The target was the sulfur carrier protein ThiS from Bacteroidota.

Target sequence: MNITLNNEPLTVDGESITVEKLLELKRYTFRMRTVKINGRMVDRDRYGEEVIQEGDSVQVIYLMSGG

Starting minibinder sequence: SEDAKFKKLFIEFLESKELDKFLDEVAKKYPNLIKDKKKQKKAFKAAAKKMKKRPLSPEELVKLVIKAFLKFNKEVPVDVIDNLYQKVKAKKNQ

In silico complex, binder last:
Amino acid sequence: MNITLNNEPLTVDGESITVEKLLELKRYTFRMRTVKINGRMVDRDRYGEEVIQEGDSVQVIYLMSGG
Amino acid sequence: SEDAKFKKLFIEFLESKELDKFLDEVAKKYPNLIKDKKKQKKAFKAAAKKMKKRPLSPEELVKLVIKAFLKFNKEVPVDVIDNLYQKVKAKKNQ
């Protein structure tokens, strides 16, 4: 399937992938990140359930987290 | 220590002309992220000044840079921060 990840095209094997598996695939350096799918925030406790599909726009971002 | 050496290189990057080039690259990919380049550079210089005050881990250094971006934005893409981190890391390892 073909998606957009942080404004770049990305081809992922299969018809879908969970947010959790995408983050494992990308191996981002710091774990304090947050995920949006088509502009919608994904709750961190749902990363194993939330599915990314063909044509989705995915953004991985940092937000202010206390401190 | 390795963290102290990394911190020194991190600060040098934030105070260098390389930061200017980096921000230009960021603005090309994310046109709305760098709203005022001079103000953004000033925020990075303030962050560098805080970094000089005590020992900091790489994660703590990155958090200060994230905060400097978040002064003018509600969010910052992870690839922006990871690219900055990797540029500094490459200088240390080469």

All structures and outcomes described here were computed, and none was measured.

The first mutant carried V62F, in helix 4 of the binder, where Val62 packed against the target's Phe30. Its predicted interface was worse than that of the starting design, which remained the running best. No reliable pose emerged, so the new contacts were unknown. An aromatic ring may have been too bulky for the space the valine filled.

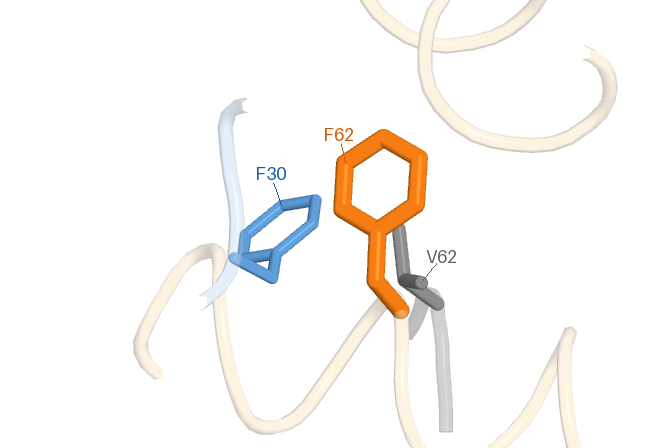
V62F beside the target's Phe30, with the old side chain gray, the new one orange and the target's residues blue. Dashes in these pictures mark polar contacts in a single prediction; the description keeps to bonds found in a majority of the models.

The next mutant combined E75L and D82P. Glu75, in the binder's strand, formed a salt bridge with the target's Lys36 and lay against its Ile61, while Asp82, in helix 5, hydrogen-bonded to the target's Thr29. Here the substitutions lowered predicted binding sharply. The complex could not be modelled with confidence. Leucine cannot form a salt bridge and proline tends to disrupt helices, so either could have been responsible.

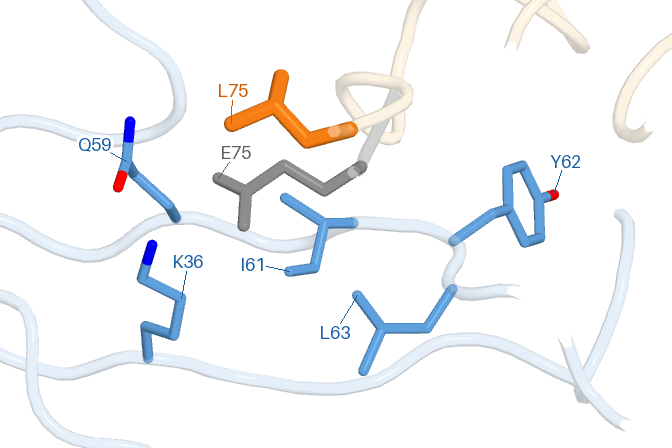
E75L laid onto the earlier design's pose, near the target's Lys36 and Ile61.

E75A, which removed the same salt-bridging side chain, was paired with V76F. The binder's Val76 made a backbone hydrogen bond with the target's Tyr62 and packed against it. With this pair, predicted binding suffered greatly. Again there was no dependable pose. The lost charge, crowding by the new ring, or both may have unsettled the strand.

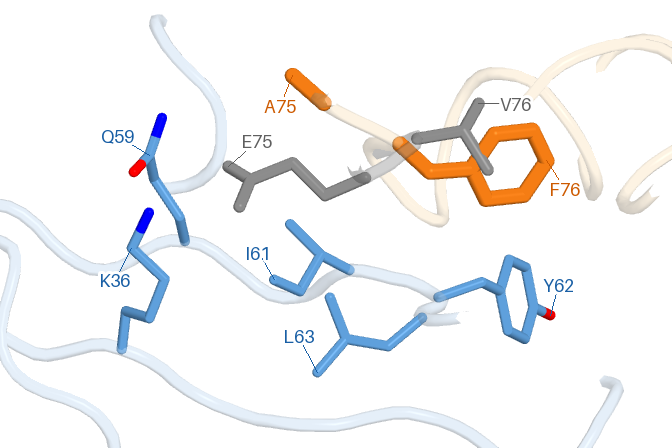
E75A and V76F laid onto the earlier design's pose, near the target's Lys36, Ile61 and Tyr62.

V62L and D82R replaced the binder residues that met the target's Phe30 and Thr29, respectively. This mutant's predicted affinity decreased. Its placement on the target was uncertain. Both larger side chains tried at binder position 62 had now accompanied a decline, suggesting limited room, although the charge reversal at 82 could equally have explained this one.

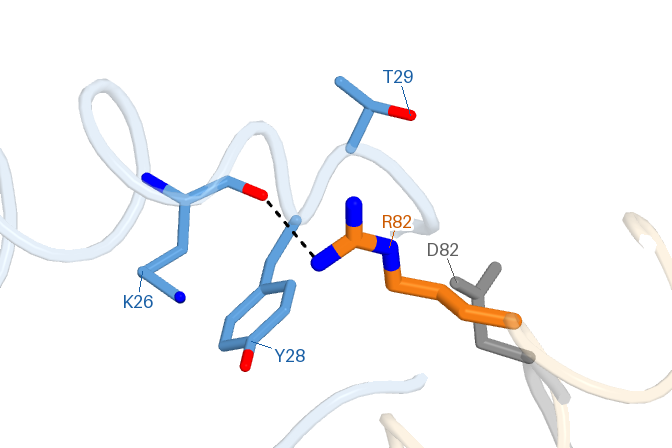
D82R near the target's Lys26, Tyr28 and Thr29.

E59R and I66L both lay in helix 4, where Glu59 rested on the target's Phe30 and Met32, and Ile66 on its Tyr62. The predicted change in binding was negligible, and neither was kept. Arg59 held only the Phe30 contact, while Leu66 still met Tyr62. That tyrosine gained a hydrogen bond from the binder's Asp82 but lost its packing with Val76, so small gains and losses may have cancelled.

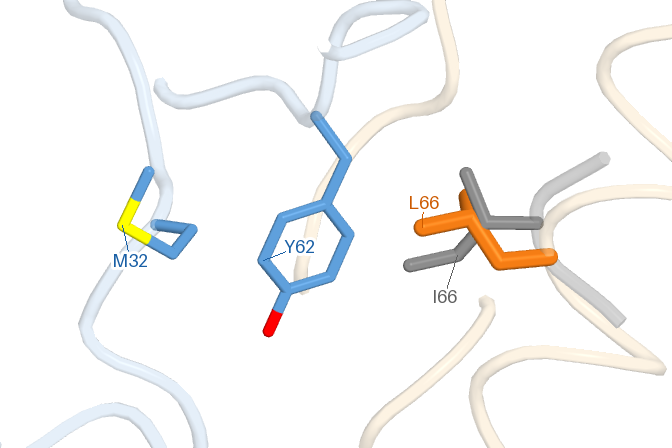
I66L beside the target's Met32 and Tyr62.

K92L altered a lysine near the end of helix 5 that had no lasting contact with the target. In the prediction, binding was essentially unaffected, and the substitution was set aside. Leucine made no lasting contact either, which probably explained why the loss of charge mattered so little.

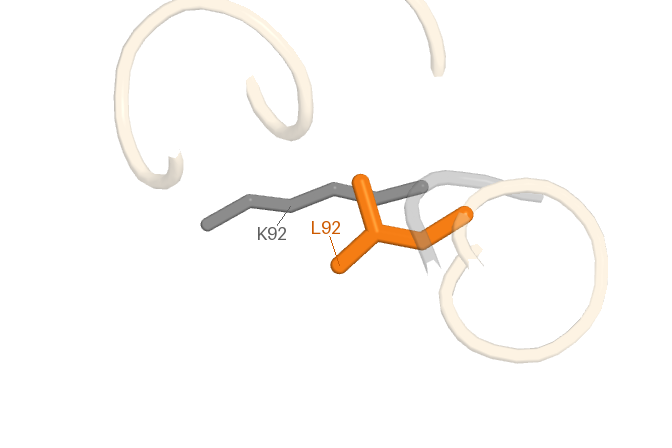
K92L, with no target residue close enough to be drawn.

D82E added a methylene group to the binder's aspartate that hydrogen-bonded to the target's Thr29. The predicted interface was far better than that of the running best, and this mutant took its place. Glu82 hydrogen-bonded to both the side chain and the backbone of Thr29 and also packed against it, although the binder's Val76 lost its packing on the target's Tyr62. The extra reach apparently let the carboxylate engage this target loop more fully.

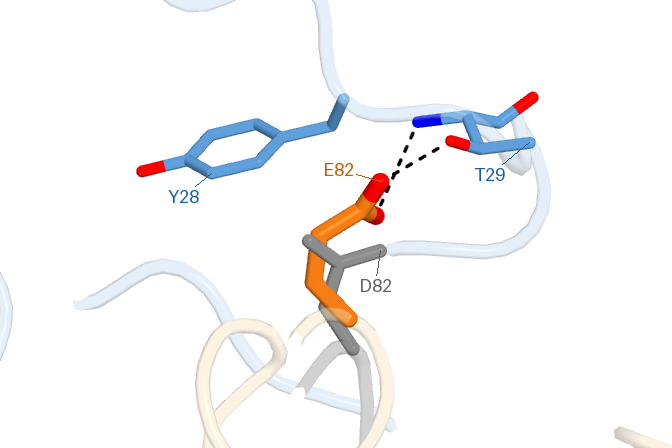
D82E beside the target's Tyr28 and Thr29.

K74R changed a binder loop residue that only grazed the target's Tyr62, Leu63 and Met64. Here the substitution kept predicted binding about steady and was not retained. Arginine brushed Tyr62 and Leu63 just as lightly, as might be expected when one long, positive side chain replaces another at the edge of an interface.

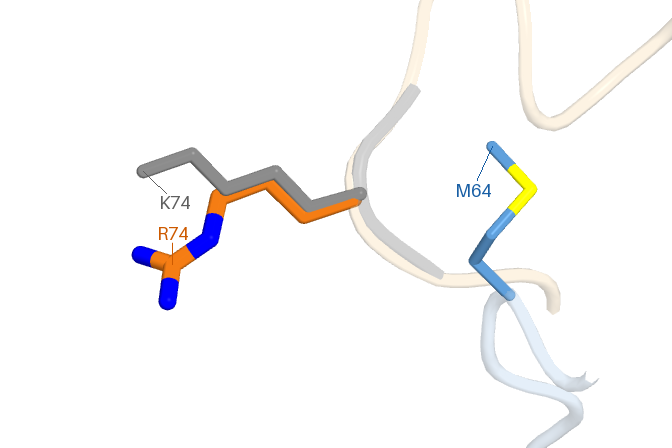
K74R near the target's Met64.

E59L and L70F were made together in helix 4. Glu59 lay on the target's Phe30 and Met32, and Leu70 on its Leu63 and Met64. With these substitutions predicted binding improved, and both joined D82E in the running best. Leu59 kept both contacts, Phe70 added the target's Tyr62 to its partners, and the binder's Glu75 now reached the target's Leu63. Replacing a charge beside nonpolar residues and extending a hydrophobic contact were both plausible gains, but their shares could not be separated.

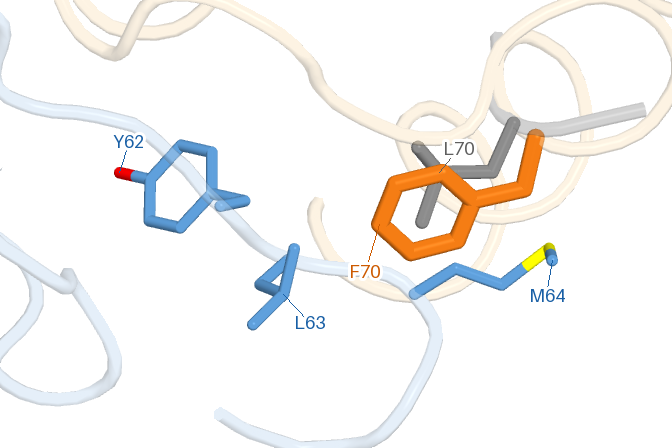
L70F beside the target's Tyr62, Leu63 and Met64.

V76M replaced the strand valine that paired, backbone to backbone, with the target's Tyr62 and packed on it. The mutant's predicted affinity fell steeply. Methionine preserved both interactions, and the binder's Ile81 gained contact with the target's Phe30. However, the binder's Lys63 and Ile66 lost their packing on the target's Met32 and Tyr62, and its Lys74 lost a backbone hydrogen bond to Met64. The longer side chain may have pushed neighboring parts of the binder out of position.

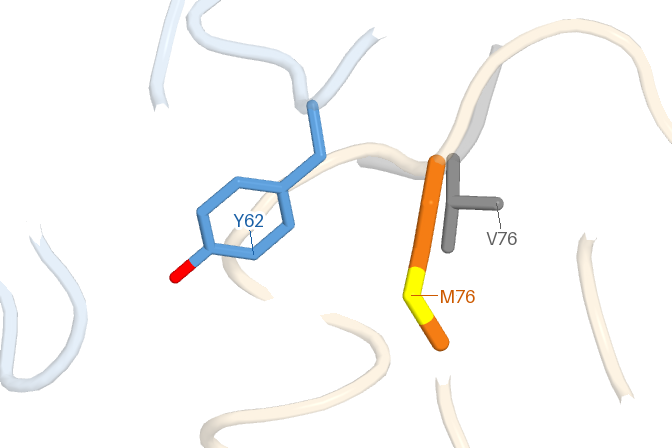
V76M beside the target's Tyr62.

E82A shortened the binder's glutamate that packed on the target's Thr29 and hydrogen-bonded to its side chain and backbone. The predicted change in binding was a large decrease. Alanine made no stable contact, the binder's Tyr85 came away from the target's Thr29 and Phe30, and its Lys63 left Met32. The glutamate thus seemed to anchor this part of the interface, holding other contacts in place as well as making its own.

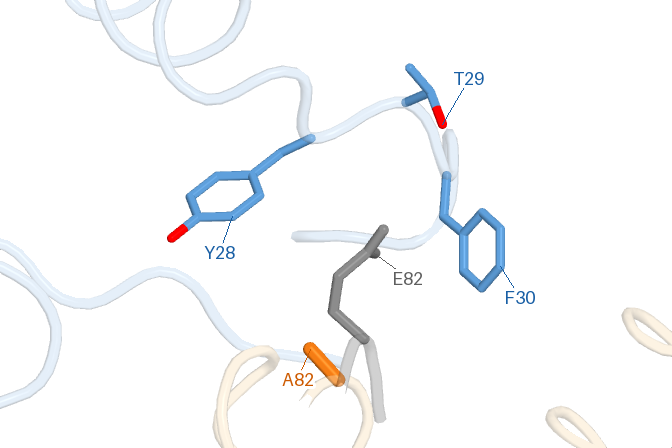
E82A near the target's Tyr28, Thr29 and Phe30.

S16G, in a binder loop, was combined with K21D, in helix 2. Neither original residue touched the target consistently. Overall, predicted binding was little changed, and the running best stood. The new residues also stayed clear of the target, the likely reason for the neutral result, though the binder's Glu82 picked up a contact with the target's Tyr28.

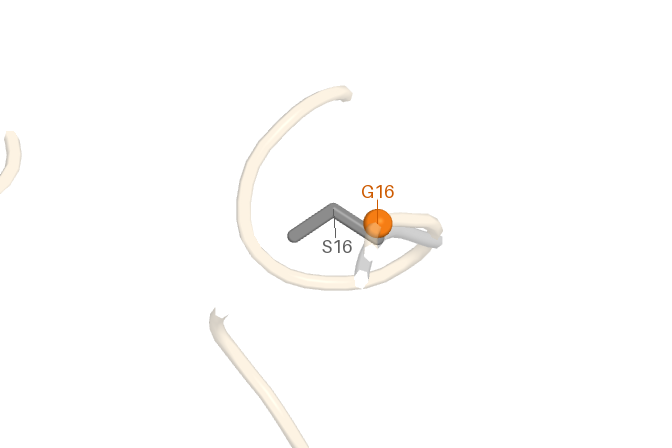
S16G, with no target residue near enough to be shown.

V78I and Y85F both fell in helix 5. Val78 nestled among the target's Tyr28, Val60, Ile61 and Tyr62 and made a backbone hydrogen bond to Val60, while Tyr85 lay on the target's Thr29 and Phe30. The predicted interface was far worse than that of the running best. Ile78 kept the hydrogen bond but traded Ile61 for the target's Arg33, and Phe85 merely skimmed Thr29. Extra bulk in a snug site, the missing hydroxyl, or both could have disturbed the fit.

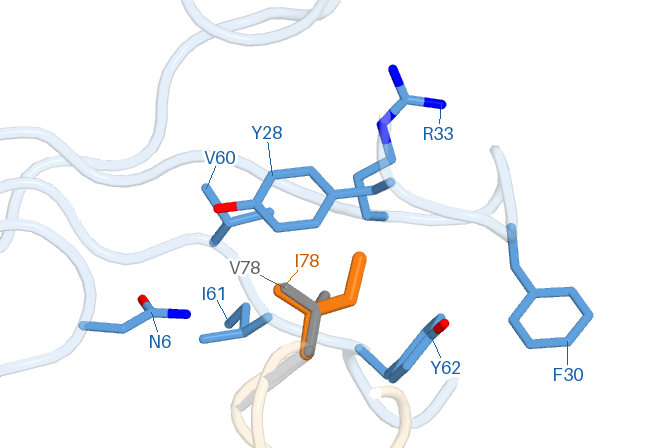
V78I among the target's Tyr28, Arg33, Val60, Ile61 and Tyr62.

L59F and I81T changed the binder's Leu59, which covered the target's Phe30 and Met32, and its Ile81, which packed from helix 5 onto the target's Tyr62. Here the substitutions lowered predicted binding. Phe59 touched only Phe30, Thr81 kept its packing and added a hydrogen bond to Tyr62, and the binder's Glu75 lost the target's Leu63. Arg59 had also given up Met32 without a net penalty, so a smaller, polar residue at 81 was a plausible cause, though it was not tested alone.

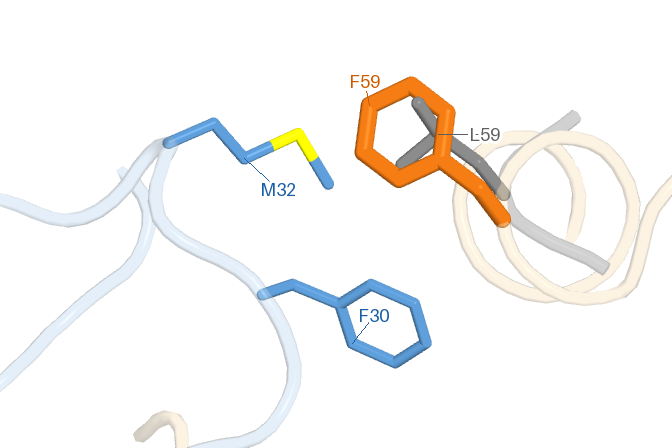
L59F beside the target's Phe30 and Met32.

K63F and I81L replaced the binder's Lys63, which lay against the target's Met32, and Ile81, against its Tyr62. With this pair, predicted binding suffered badly. Phe63 found no steady partner, whereas Leu81 touched both Tyr62 and the target's Phe30. A rigid ring may have been unable to follow the flexible lysine chain toward Met32, or leucine's different branching may have shifted helix 5.

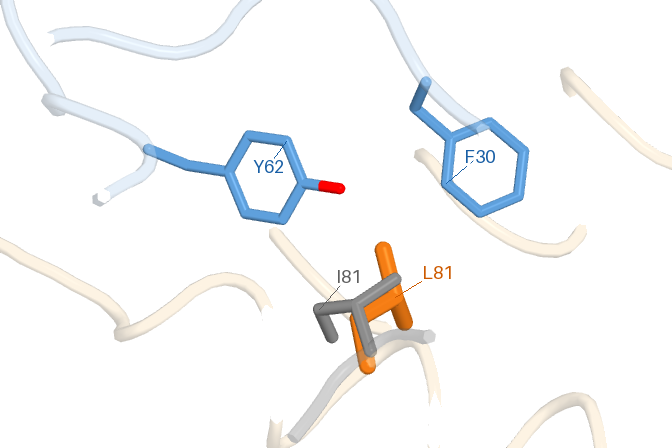
I81L beside the target's Phe30 and Tyr62.

K29L was paired with V76T. The binder's Lys29, in helix 2, hydrogen-bonded with the target's Asn6 and Asn7, packed on its Glu8 and formed a salt bridge with it. Val76 packed and paired with the target's Tyr62. The mutant's predicted affinity decreased greatly. Leu29 only grazed Asn7 and Glu8, and Thr76 kept the backbone bond but not the packing. Each site had received chemistry that seemed ill suited to it, a nonpolar group facing a polar patch and a hydroxyl beside a ring, so neither could be singled out.

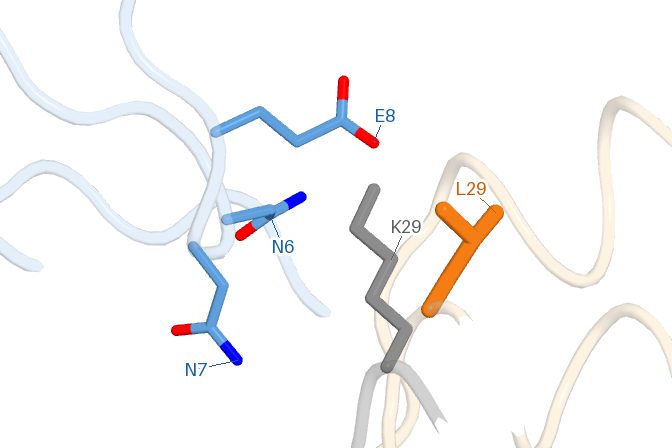
K29L near the target's Asn6, Asn7 and Glu8.

P77L and E82D altered the binder's Pro77, a strand residue in faint contact with the target's Asn6, Val60 and Ile61, and Glu82, its hydrogen-bonding partner for the target's Thr29. The predicted change in binding was a steep drop. No trustworthy pose was obtained. Returning to aspartate undid a large predicted gain, and removing proline may also have loosened the backbone between the strand and helix 5.

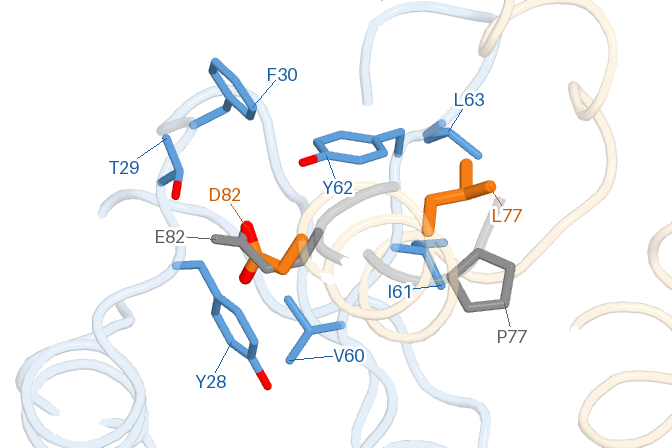
E82D and P77L laid onto the earlier design's pose, near the target's Thr29, Val60 and Ile61.

F44L and Q86N changed the binder's Phe44, in helix 3 and without steady target contact, and Gln86, in helix 5 and only just touching the target's Thr29. The net result was improved predicted binding, and both entered the running best. Neither new residue made a lasting contact. The binder's Glu82 gained packing on the target's Tyr28, but that had also occurred in a neutral mutant, so the contacts did not explain the gain.

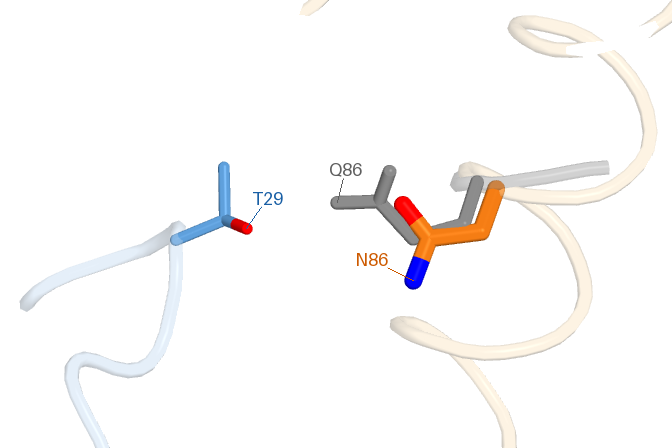
Q86N near the target's Thr29.

This mutant was the best design overall. It carried F44L, E59L, L70F, D82E and Q86N, had a confidently modelled interface, and was predicted to bind far better than the starting design.

Final sequence: SEDAKFKKLFIEFLESKELDKFLDEVAKKYPNLIKDKKKQKKALKAAAKKMKKRPLSPLELVKLVIKAFFKFNKEVPVDVIENLYNKVKAKKNQ

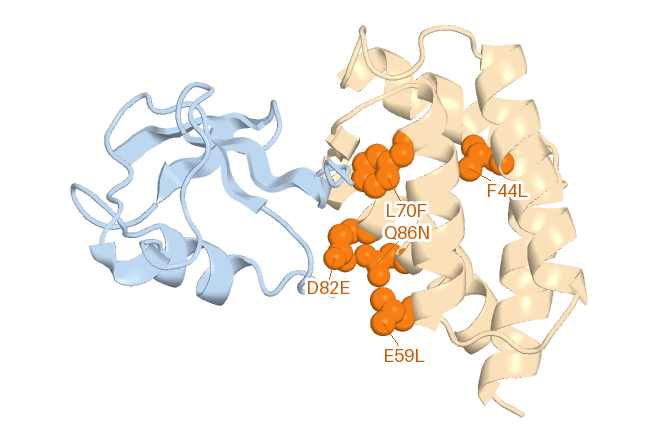
The final complex, with the target pale blue, the binder pale orange and the side chains that differ from the start as orange spheres.

The predictions favored a binder that paired its backbone with the target's Val60, Tyr62 and Met64, through binder positions 78, 76 and 74, and surrounded the target's Tyr62 with well-fitted hydrophobic side chains. These were valines at 76 and 78, isoleucines at 66 and 81, and phenylalanine at 70. Around the target's Phe30 and Met32, they favored the binder's Leu59, Val62, Lys63 and Tyr85, although Leu59 and Phe70 were only introduced as a pair.

Among polar contacts, the clearest preference was for glutamate at binder position 82, long enough to reach both the side chain and the backbone of the target's Thr29. The favored design also kept salt bridges from the binder's Lys29 to the target's Glu8 and from Glu75 to Lys36, with its Tyr30 and Asp79 hydrogen-bonding to the target's Asn6.

The predictions argued most directly against enlarging the binder's Val62 or Val76 and against shortening Glu82. Removing either salt bridge, or replacing the binder's Lys63, Pro77, Val78, Ile81 or Tyr85, also accompanied poorer predicted binding, but only in double mutants, which left each residue's role less certain.